The starting design was a helical minibinder of 67 residues, set against a LytR/CpsA/Psr regulator C-terminal domain-containing protein from Micrococcales. All structures and outcomes here were computed predictions, with no experiment to check them.

Target sequence: MVSRRVQVAAAVAALSALALSGCGGGGGASADDLDASRDEVLDAARQVLPGVLDALGAEVQDSYGEFDAGGDGIVDRRRYSVTVIAVGAQGDTDDLVAALEDAGVTDVQVNPIGGAAGQRDGLDVSGSDPSGRDMSVSVSGPYLEVADGVPRDAAREDVDLG

Starting binder sequence: NQTPEEVLKEVFRMVREEFPDLSGATEESLPEEDREALYAFAEMVAEGEYPSPDKFQMLNFIKSKLQ

In silico complex, binder last:
Amino acid sequence: MVSRRVQVAAAVAALSALALSGCGGGGGASADDLDASRDEVLDAARQVLPGVLDALGAEVQDSYGEFDAGGDGIVDRRRYSVTVIAVGAQGDTDDLVAALEDAGVTDVQVNPIGGAAGQRDGLDVSGSDPSGRDMSVSVSGPYLEVADGVPRDAAREDVDLG
Amino acid sequence: NQTPEEVLKEVFRMVREEFPDLSGATEESLPEEDREALYAFAEMVAEGEYPSPDKFQMLNFIKSKLQ
């Protein structure tokens, strides 16, 4: 019974992803698919990031969203991320892990430069070492392969976390 | 298929583009301990072991150490 519900849920999620990609000739994500991803990430960032920052006592200096390439700049993939730059955080990497977990982030892993990352509702959530002069926290959506003709400008936009 | 060296080359290129006052920044600009930690993370990113591999954290680390 449980395995059948899980299989149906997985199939629905897969079909939803295909529907979001659309049937536009070359395949890949449409502008609407990118907008939907952006809206999902913005909503999650507003739900998650203020609590993480409050737990660390951090003061926001900048909060922005942008589409970002998959790291090498050659592949036609984009994801939307919201990033906060903050100062005055108190605590260390263990406190960051606790703050992420308290915000519902699962599978939290620490990295060699003192940051941590995990997932919440299929989105990536991360933070840098709070013991530095400044820190960052972010929420990122999945990389989407972008269809031909879709605008790929990487203009940053200010984001209000409320 | 990136190597750790290619990951770091790209990250330092991003640092130099984002922060003009760091236009000369290289791995040698960092203390040895910080270079070793950064390289270890770059290995994880290159191998896909980190669940959310993002050069963003490396860029922010370098900025915080050099500014």
């Amino acid at each position: 019974m449980v395995s059948r519900r899980v299989q149906v849920a997985a199939a629905v999620a897969a079909l939803s992803a295909l529907a979001l990609s659309g049937c536009g000739g070359g395949g890949g994500a449409s502008a609407d698919d990118l907008d939907a991803s952006r809206d999902e990430v913005l909503d999650a960032a507003r739900q998650v990031l203020p609590g993480v920052l409050d737990a660390l006592g951090a003061e926001v200096q900048d909060s922005y969203g942008e589409f970002d390439a998959g790291g090498d700049g050659i592949v036609d993939r984009r994801r939307y991320s919201v990033t906060v730059i903050a100062v005055g955080a108190q605590g260390d990497t263990d406190d960051l892990v606790a703050a992420l977990e308290d915000a519902g982030v699962t599978d939290v892993q620490v990295n060699p430069i003192g940051g941590a990352a995990g997932q919440r509702d299929g989105l990536d959530v991360s933070g840098s070492d709070p013991s530095g002069r400044d820190m960052s926290v972010s929420v990122s959506g999945p990389y989407l392969e972008v269809a031909d003709g879709v605008p790929r400008d990487a203009a940053r936009e200010d984001v209000d976390l409320g | 298929n990136q190597t750790p060296e290619e990951v770091l080359k790209e990250v330092f290129r991003m640092v130099r583009e984002e922060f003009p006052d760091l236009s000369g920044a290289t791995e040698e600009s960092l203390p040895e301990e910080d270079r070793e930690a950064l390289y270890a993370f770059a290995e994880m990113v290159a191998e896909g072991e980190y669940p959310s591999p993002d050069k963003f954290q490396m860029l922010n680390f370098i900025k915080s150490k050099l500014q």

The binder's second helix rested A40, F41 and M44 on the target's loop residue P112, with F41 also reaching target N111 and I113. Binder Y50, in the following loop, and Q57, in the third helix, both hydrogen bonded to target N111. That helix also laid F56 on the target's strand residues I85 and S136, put F61 against target I113, and joined K63 to target D134 in a salt bridge.

The first mutant, A37->Y in the binder's second helix, ranked lower than the start. Alanine had only grazed target P112 and I113, and the much larger ring merely brushed P112. Binder F56 also lost its contact with target S136.

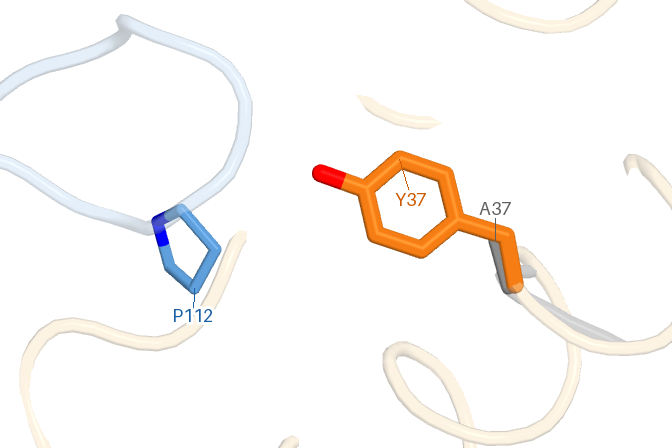
A37->Y near target P112, with the old binder laid onto the new pose, the old side chain gray, the new one orange and the target blue. Only one of the repeated predictions is pictured each time, with dashes for its possible hydrogen bonds; only those that persist from model to model count as bonds in the text.

Combining F41->L with Q57->Y gave a large predicted loss. The phenylalanine had covered target N111, P112 and I113, while the glutamine had hydrogen bonded to target N111 and the G127 backbone. With both replaced, the binder could not be placed reliably, leaving no new contacts to interpret.

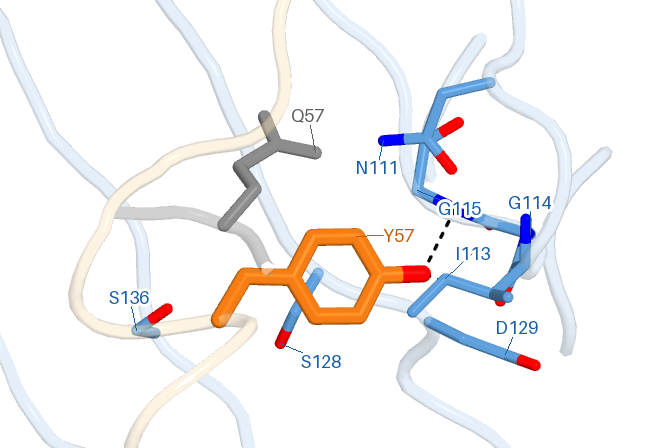
Q57->Y, shown with target residues including N111, I113 and S128.

A mutant carrying A37->K, F56->N and S64->R ranked far higher and became the best design so far. Binder N56 traded the ring's packing for a hydrogen bond to target Y64. Where serine had made no lasting contact, R64 formed a salt bridge with target D129 and lay against G132. K37, like alanine, only skimmed the target. The binder also shifted, bringing its E49, P51 and S52 to target G70, R79 and E66, respectively. The new polar pairings plausibly helped, though this mutant could not apportion the credit.

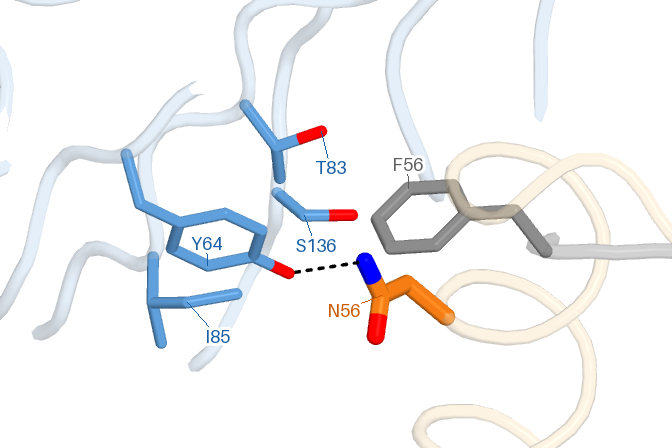
F56->N among target Y64, T83, I85 and S136.

On that background, N60->F in the third helix was predicted to bind better and was kept. Asparagine had hydrogen bonded to target S128, whereas the ring spread across target I85, D134, M135 and S136. Covering this partly nonpolar patch was probably worth more than the hydrogen bond.

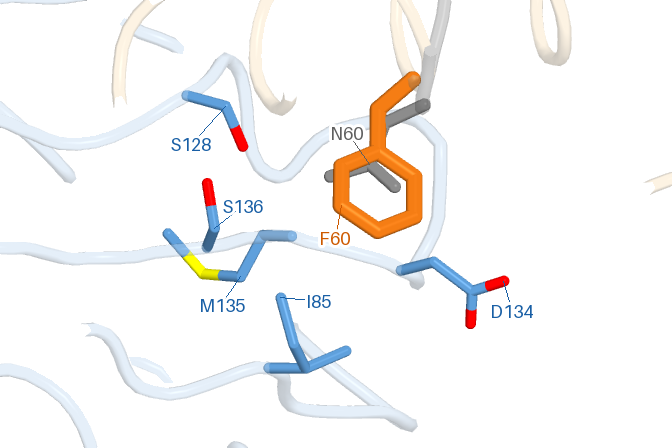
N60->F beside target I85, S128, D134, M135 and S136.

F41->L together with F60->Y was far inferior by the score. Leucine kept the same target partners, but tyrosine no longer met target M135, and the binder moved, breaking the hydrogen bonds from its S52 to target E66 and D68. Either a smaller side chain at 41 or an added hydroxyl at 60 could have disturbed the seating.

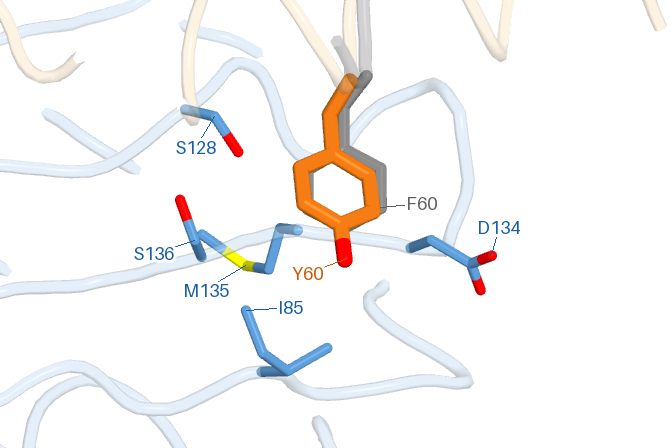
F60->Y with target I85, D134, M135 and S136.

The changes E49->T, N56->D and F60->L together ranked lower. Binder D56 still hydrogen bonded to target Y64, but T49 lost target G70, and L60 covered only target D134 and M135. The pose moved, and binder S52 again let go of target E66 and D68. Reduced packing may have contributed, as may bringing an aspartate to an already acidic face.

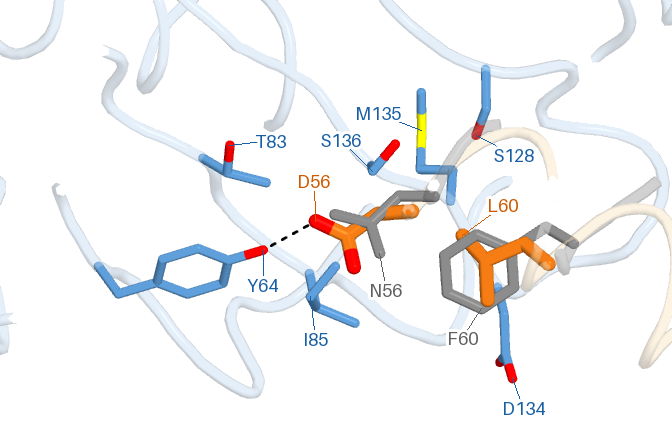
F60->L and N56->D amid target Y64, I85, D134 and M135.

A mutant with F41->V, M44->F and F60->Y was predicted to bind much worse. Binder V41 and Y60 retained their predecessors' partners, but F44 lost methionine's hold on target P112. In the altered pose, binder A40 also left that proline and S52 lost target E66. Reshaping the second helix may have spoiled its fit, although Y60 remained a suspect too.

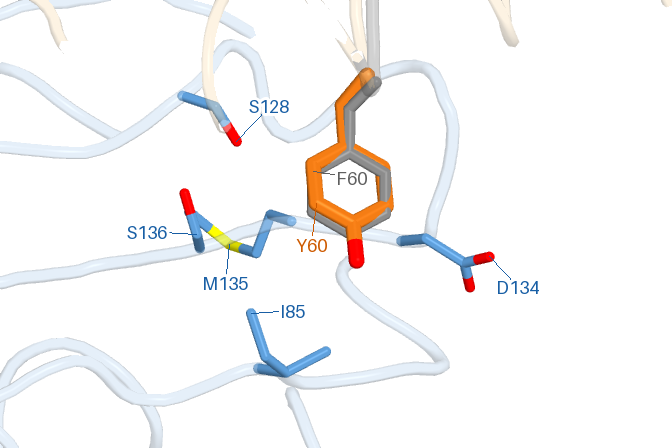
F60->Y and the surrounding target residues I85, S128, D134, M135 and S136.

The pair F60->I and F61->Y was predicted to be tolerated, ranking about level, and was not adopted. Isoleucine kept target M135 and S136 while giving up I85 and D134, and tyrosine stayed on target I113. Binder R64 added a hydrogen bond to target S131, which perhaps offset the smaller footprint.

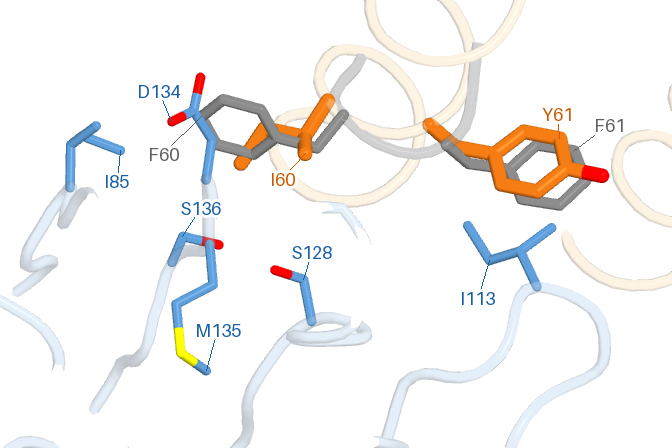
F60->I and F61->Y near target I113, M135 and S136.

V11->I with E49->N brought a predicted gain, and both entered the best design so far. Binder position 11, in the first helix, had no steady contact with the target before or after. In the loop, glutamate had leaned on target G70, while asparagine only brushed A69, G70 and G71. The contacts did not explain the gain; less negative charge near an acidic target loop, or better packing within the binder, might have.

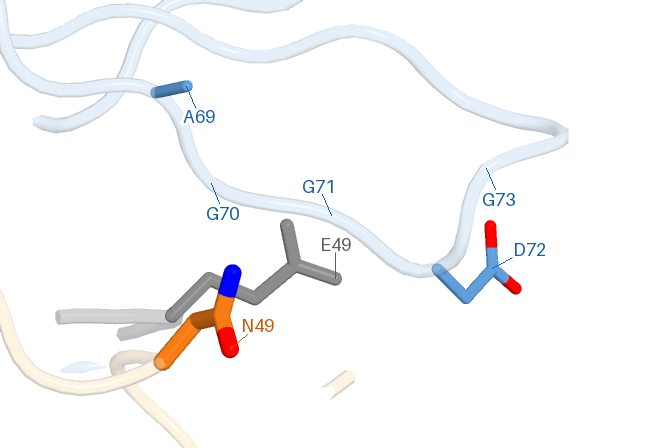
E49->N alongside the target stretch from A69 to G73.

At the start of the third helix, S52->N and P53->S were together predicted to be damaging. Binder N52 kept the hydrogen bond to target E66 and its backbone bond to D68, but lacked serine's side-chain bond to D68. S53 exchanged proline's packing on target S81 and S138 for a hydrogen bond to R79. A small hydroxyl followed by a rigid proline probably suited this helix end better.

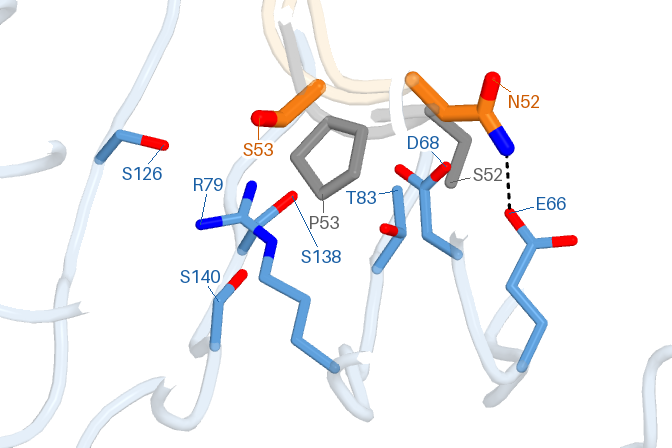
P53->S and S52->N with target E66, D68, R79 and S138.

The combination K37->S, E47->K and R64->Q was inferior by the score. Binder position 37 stayed marginal and 47 made no lasting contact. Q64 still lay on target G132 and hydrogen bonded to S131, but a neutral amide could not keep the salt bridge to target D129. That was a plausible cost, alongside the lost bond between binder S52 and target E66.

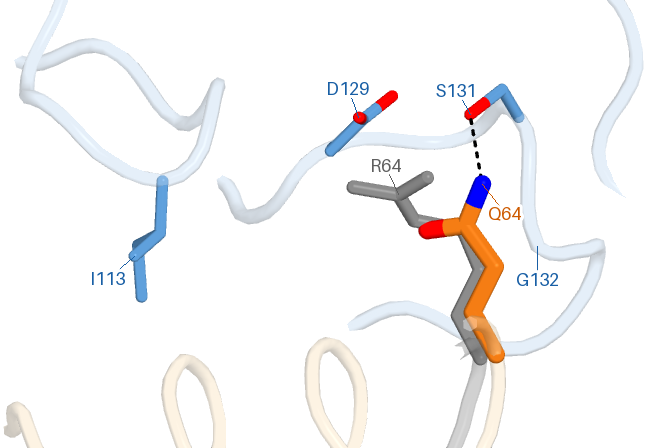
R64->Q near target D129, S131 and G132.

With L38->V and N56->S, the design ranked far lower. Either residue at binder position 38 scarcely reached target I113. The shorter serine at 56 bonded to target S136 in place of Y64, and the binder shifted, losing contacts with target Y143, D68 and E66. The link to Y64 may therefore have helped set the pose.

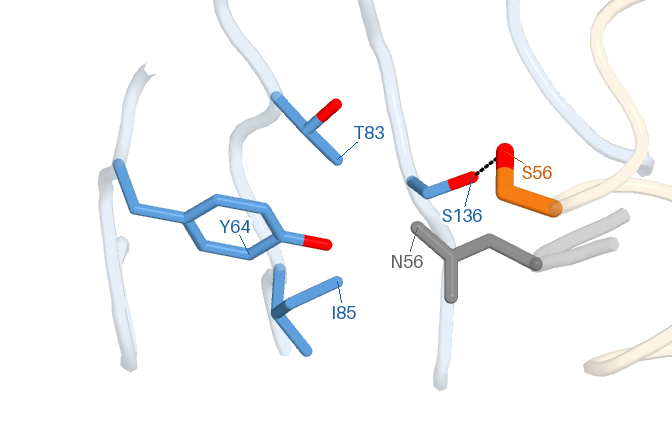
N56->S among target Y64, T83, I85 and S136.

E47->K, N56->E and R64->S produced a predicted loss. Binder E56 preserved the hydrogen bond to target Y64, and K47 found no partner. S64, however, gave up the salt bridge to target D129 and only grazed G132 in a shifted pose. The missing charge pair was a likely contributor, though the new carboxylate at 56 could also have mattered.

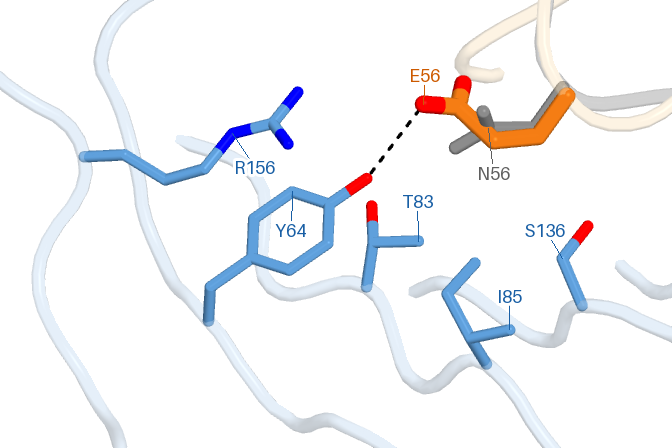
N56->E with target Y64, I85, S136 and R156.

The mutant bearing L38->Q and N56->Y was predicted to bind far worse. Binder position 38 remained at the fringe of target I113. Y56 lay on target I85, as the original phenylalanine had, without bonding to Y64, and binder K55 came close to the like-charged target R156. Aromatic packing again seemed a poor substitute for that hydrogen bond, although glutamine at 38 might have unsettled the binder itself.

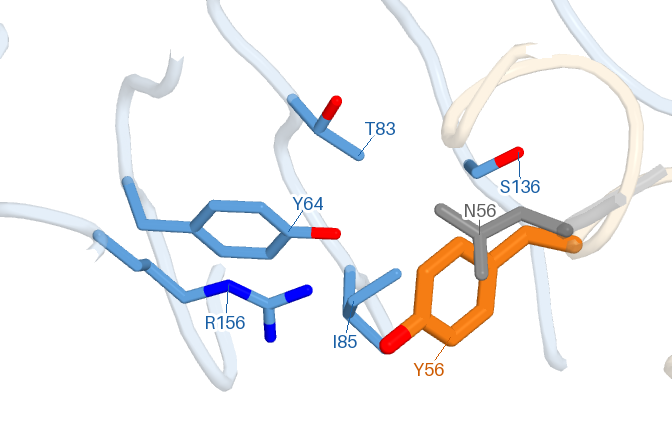
N56->Y beside target Y64, I85 and R156.

Making K37->T, F61->N and R64->S together caused a large predicted loss. Binder N61 left target I113 for G114, S128 and D129, bonding to the D129 backbone, while S64 lost the salt bridge and T37 remained peripheral. As the binder moved, its A40 and F41 came off target P112. The new polar contacts apparently could not compensate.

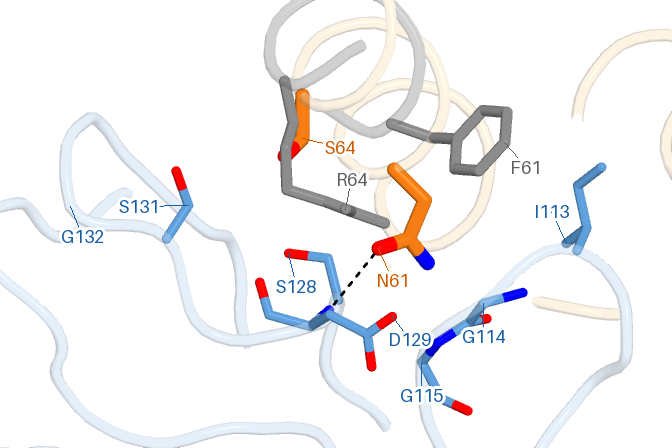
F61->N and R64->S amid target I113, G114, S128, D129 and S131.

The single change K37->A, restoring the starting residue, ranked lower. Lysine thus contributed in its own right, although both residues made only glancing contact with target P112 and I113. Elsewhere, the backbone of binder G48 lost its hydrogen bond to target Y143. Local contacts offered no explanation, but longer-range attraction to the acidic target was a possibility.

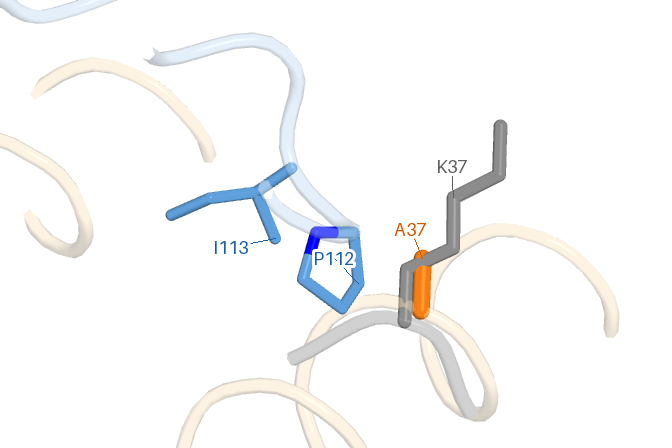
K37->A next to target P112 and I113.

The set N49->L, M58->I and F61->V was predicted to be strongly damaging. Binder V61 still met target I113, and I58, like methionine, hardly did. L49 now brushed target Q109 instead of the region around G70, and the displaced binder lost the contacts of its G48, P51 and S52 with target Y143, D68 and E66. A greasier loop or reduced bulk at 61 could have prompted the move.

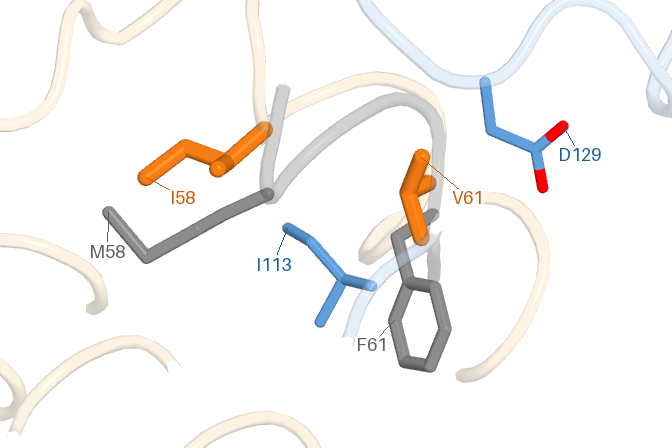
F61->V and M58->I with target I113 and D129.

On its own, F61->Y left the ranking essentially unchanged and was not carried forward. Both rings sat on target I113, suggesting that the hydroxyl was accommodated but added little.

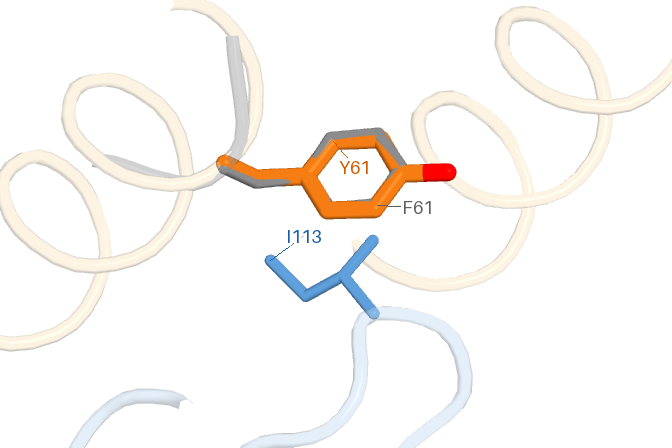
F61->Y beside target I113.

The best design overall carried V11->I, A37->K, E49->N, F56->N, N60->F and S64->R. It ranked far higher than the start, and its interface was predicted with confidence.

Final binder sequence: NQTPEEVLKEIFRMVREEFPDLSGATEESLPEEDREKLYAFAEMVAEGNYPSPDKNQMLFFIKRKLQ

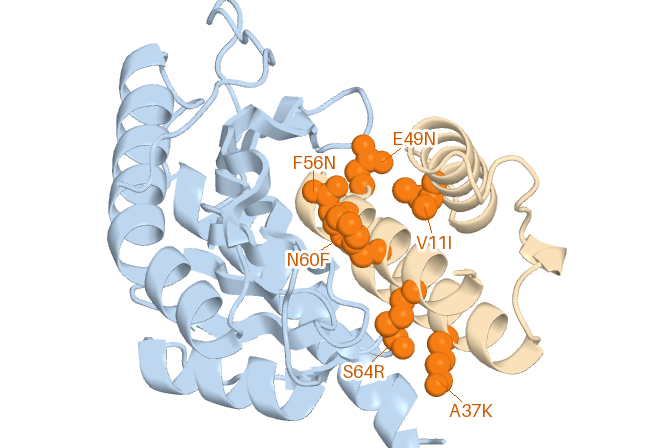
The whole final complex, with the target pale blue, the binder pale orange and side chains that differ from the start as orange spheres.

For this target, the predictions favored hydrophobic cover on two patches. Binder A40, F41 and an aromatic residue at 61, phenylalanine or tyrosine, covered the target's P112 and I113 loop. Binder F60 covered the surface around target I85 and M135, where isoleucine also appeared tolerable. Around these, the preferred binder had S52 bonding to target E66 and D68, P53 against target S81 and S138, N56 bonding to target Y64, and Q57 to target N111. Positive side chains at binder 63 and 64 paired with target D134 and D129, and lysine was favored at 37 despite scant contact.

The predictions disfavored tyrosine at binder position 37. They also went against designs with smaller side chains at 41 or 61, tyrosine at 60, an aromatic or serine at 56, a neutral residue at 64, or replacements for S52 and P53, though each of those cautions rested on changes made in combination.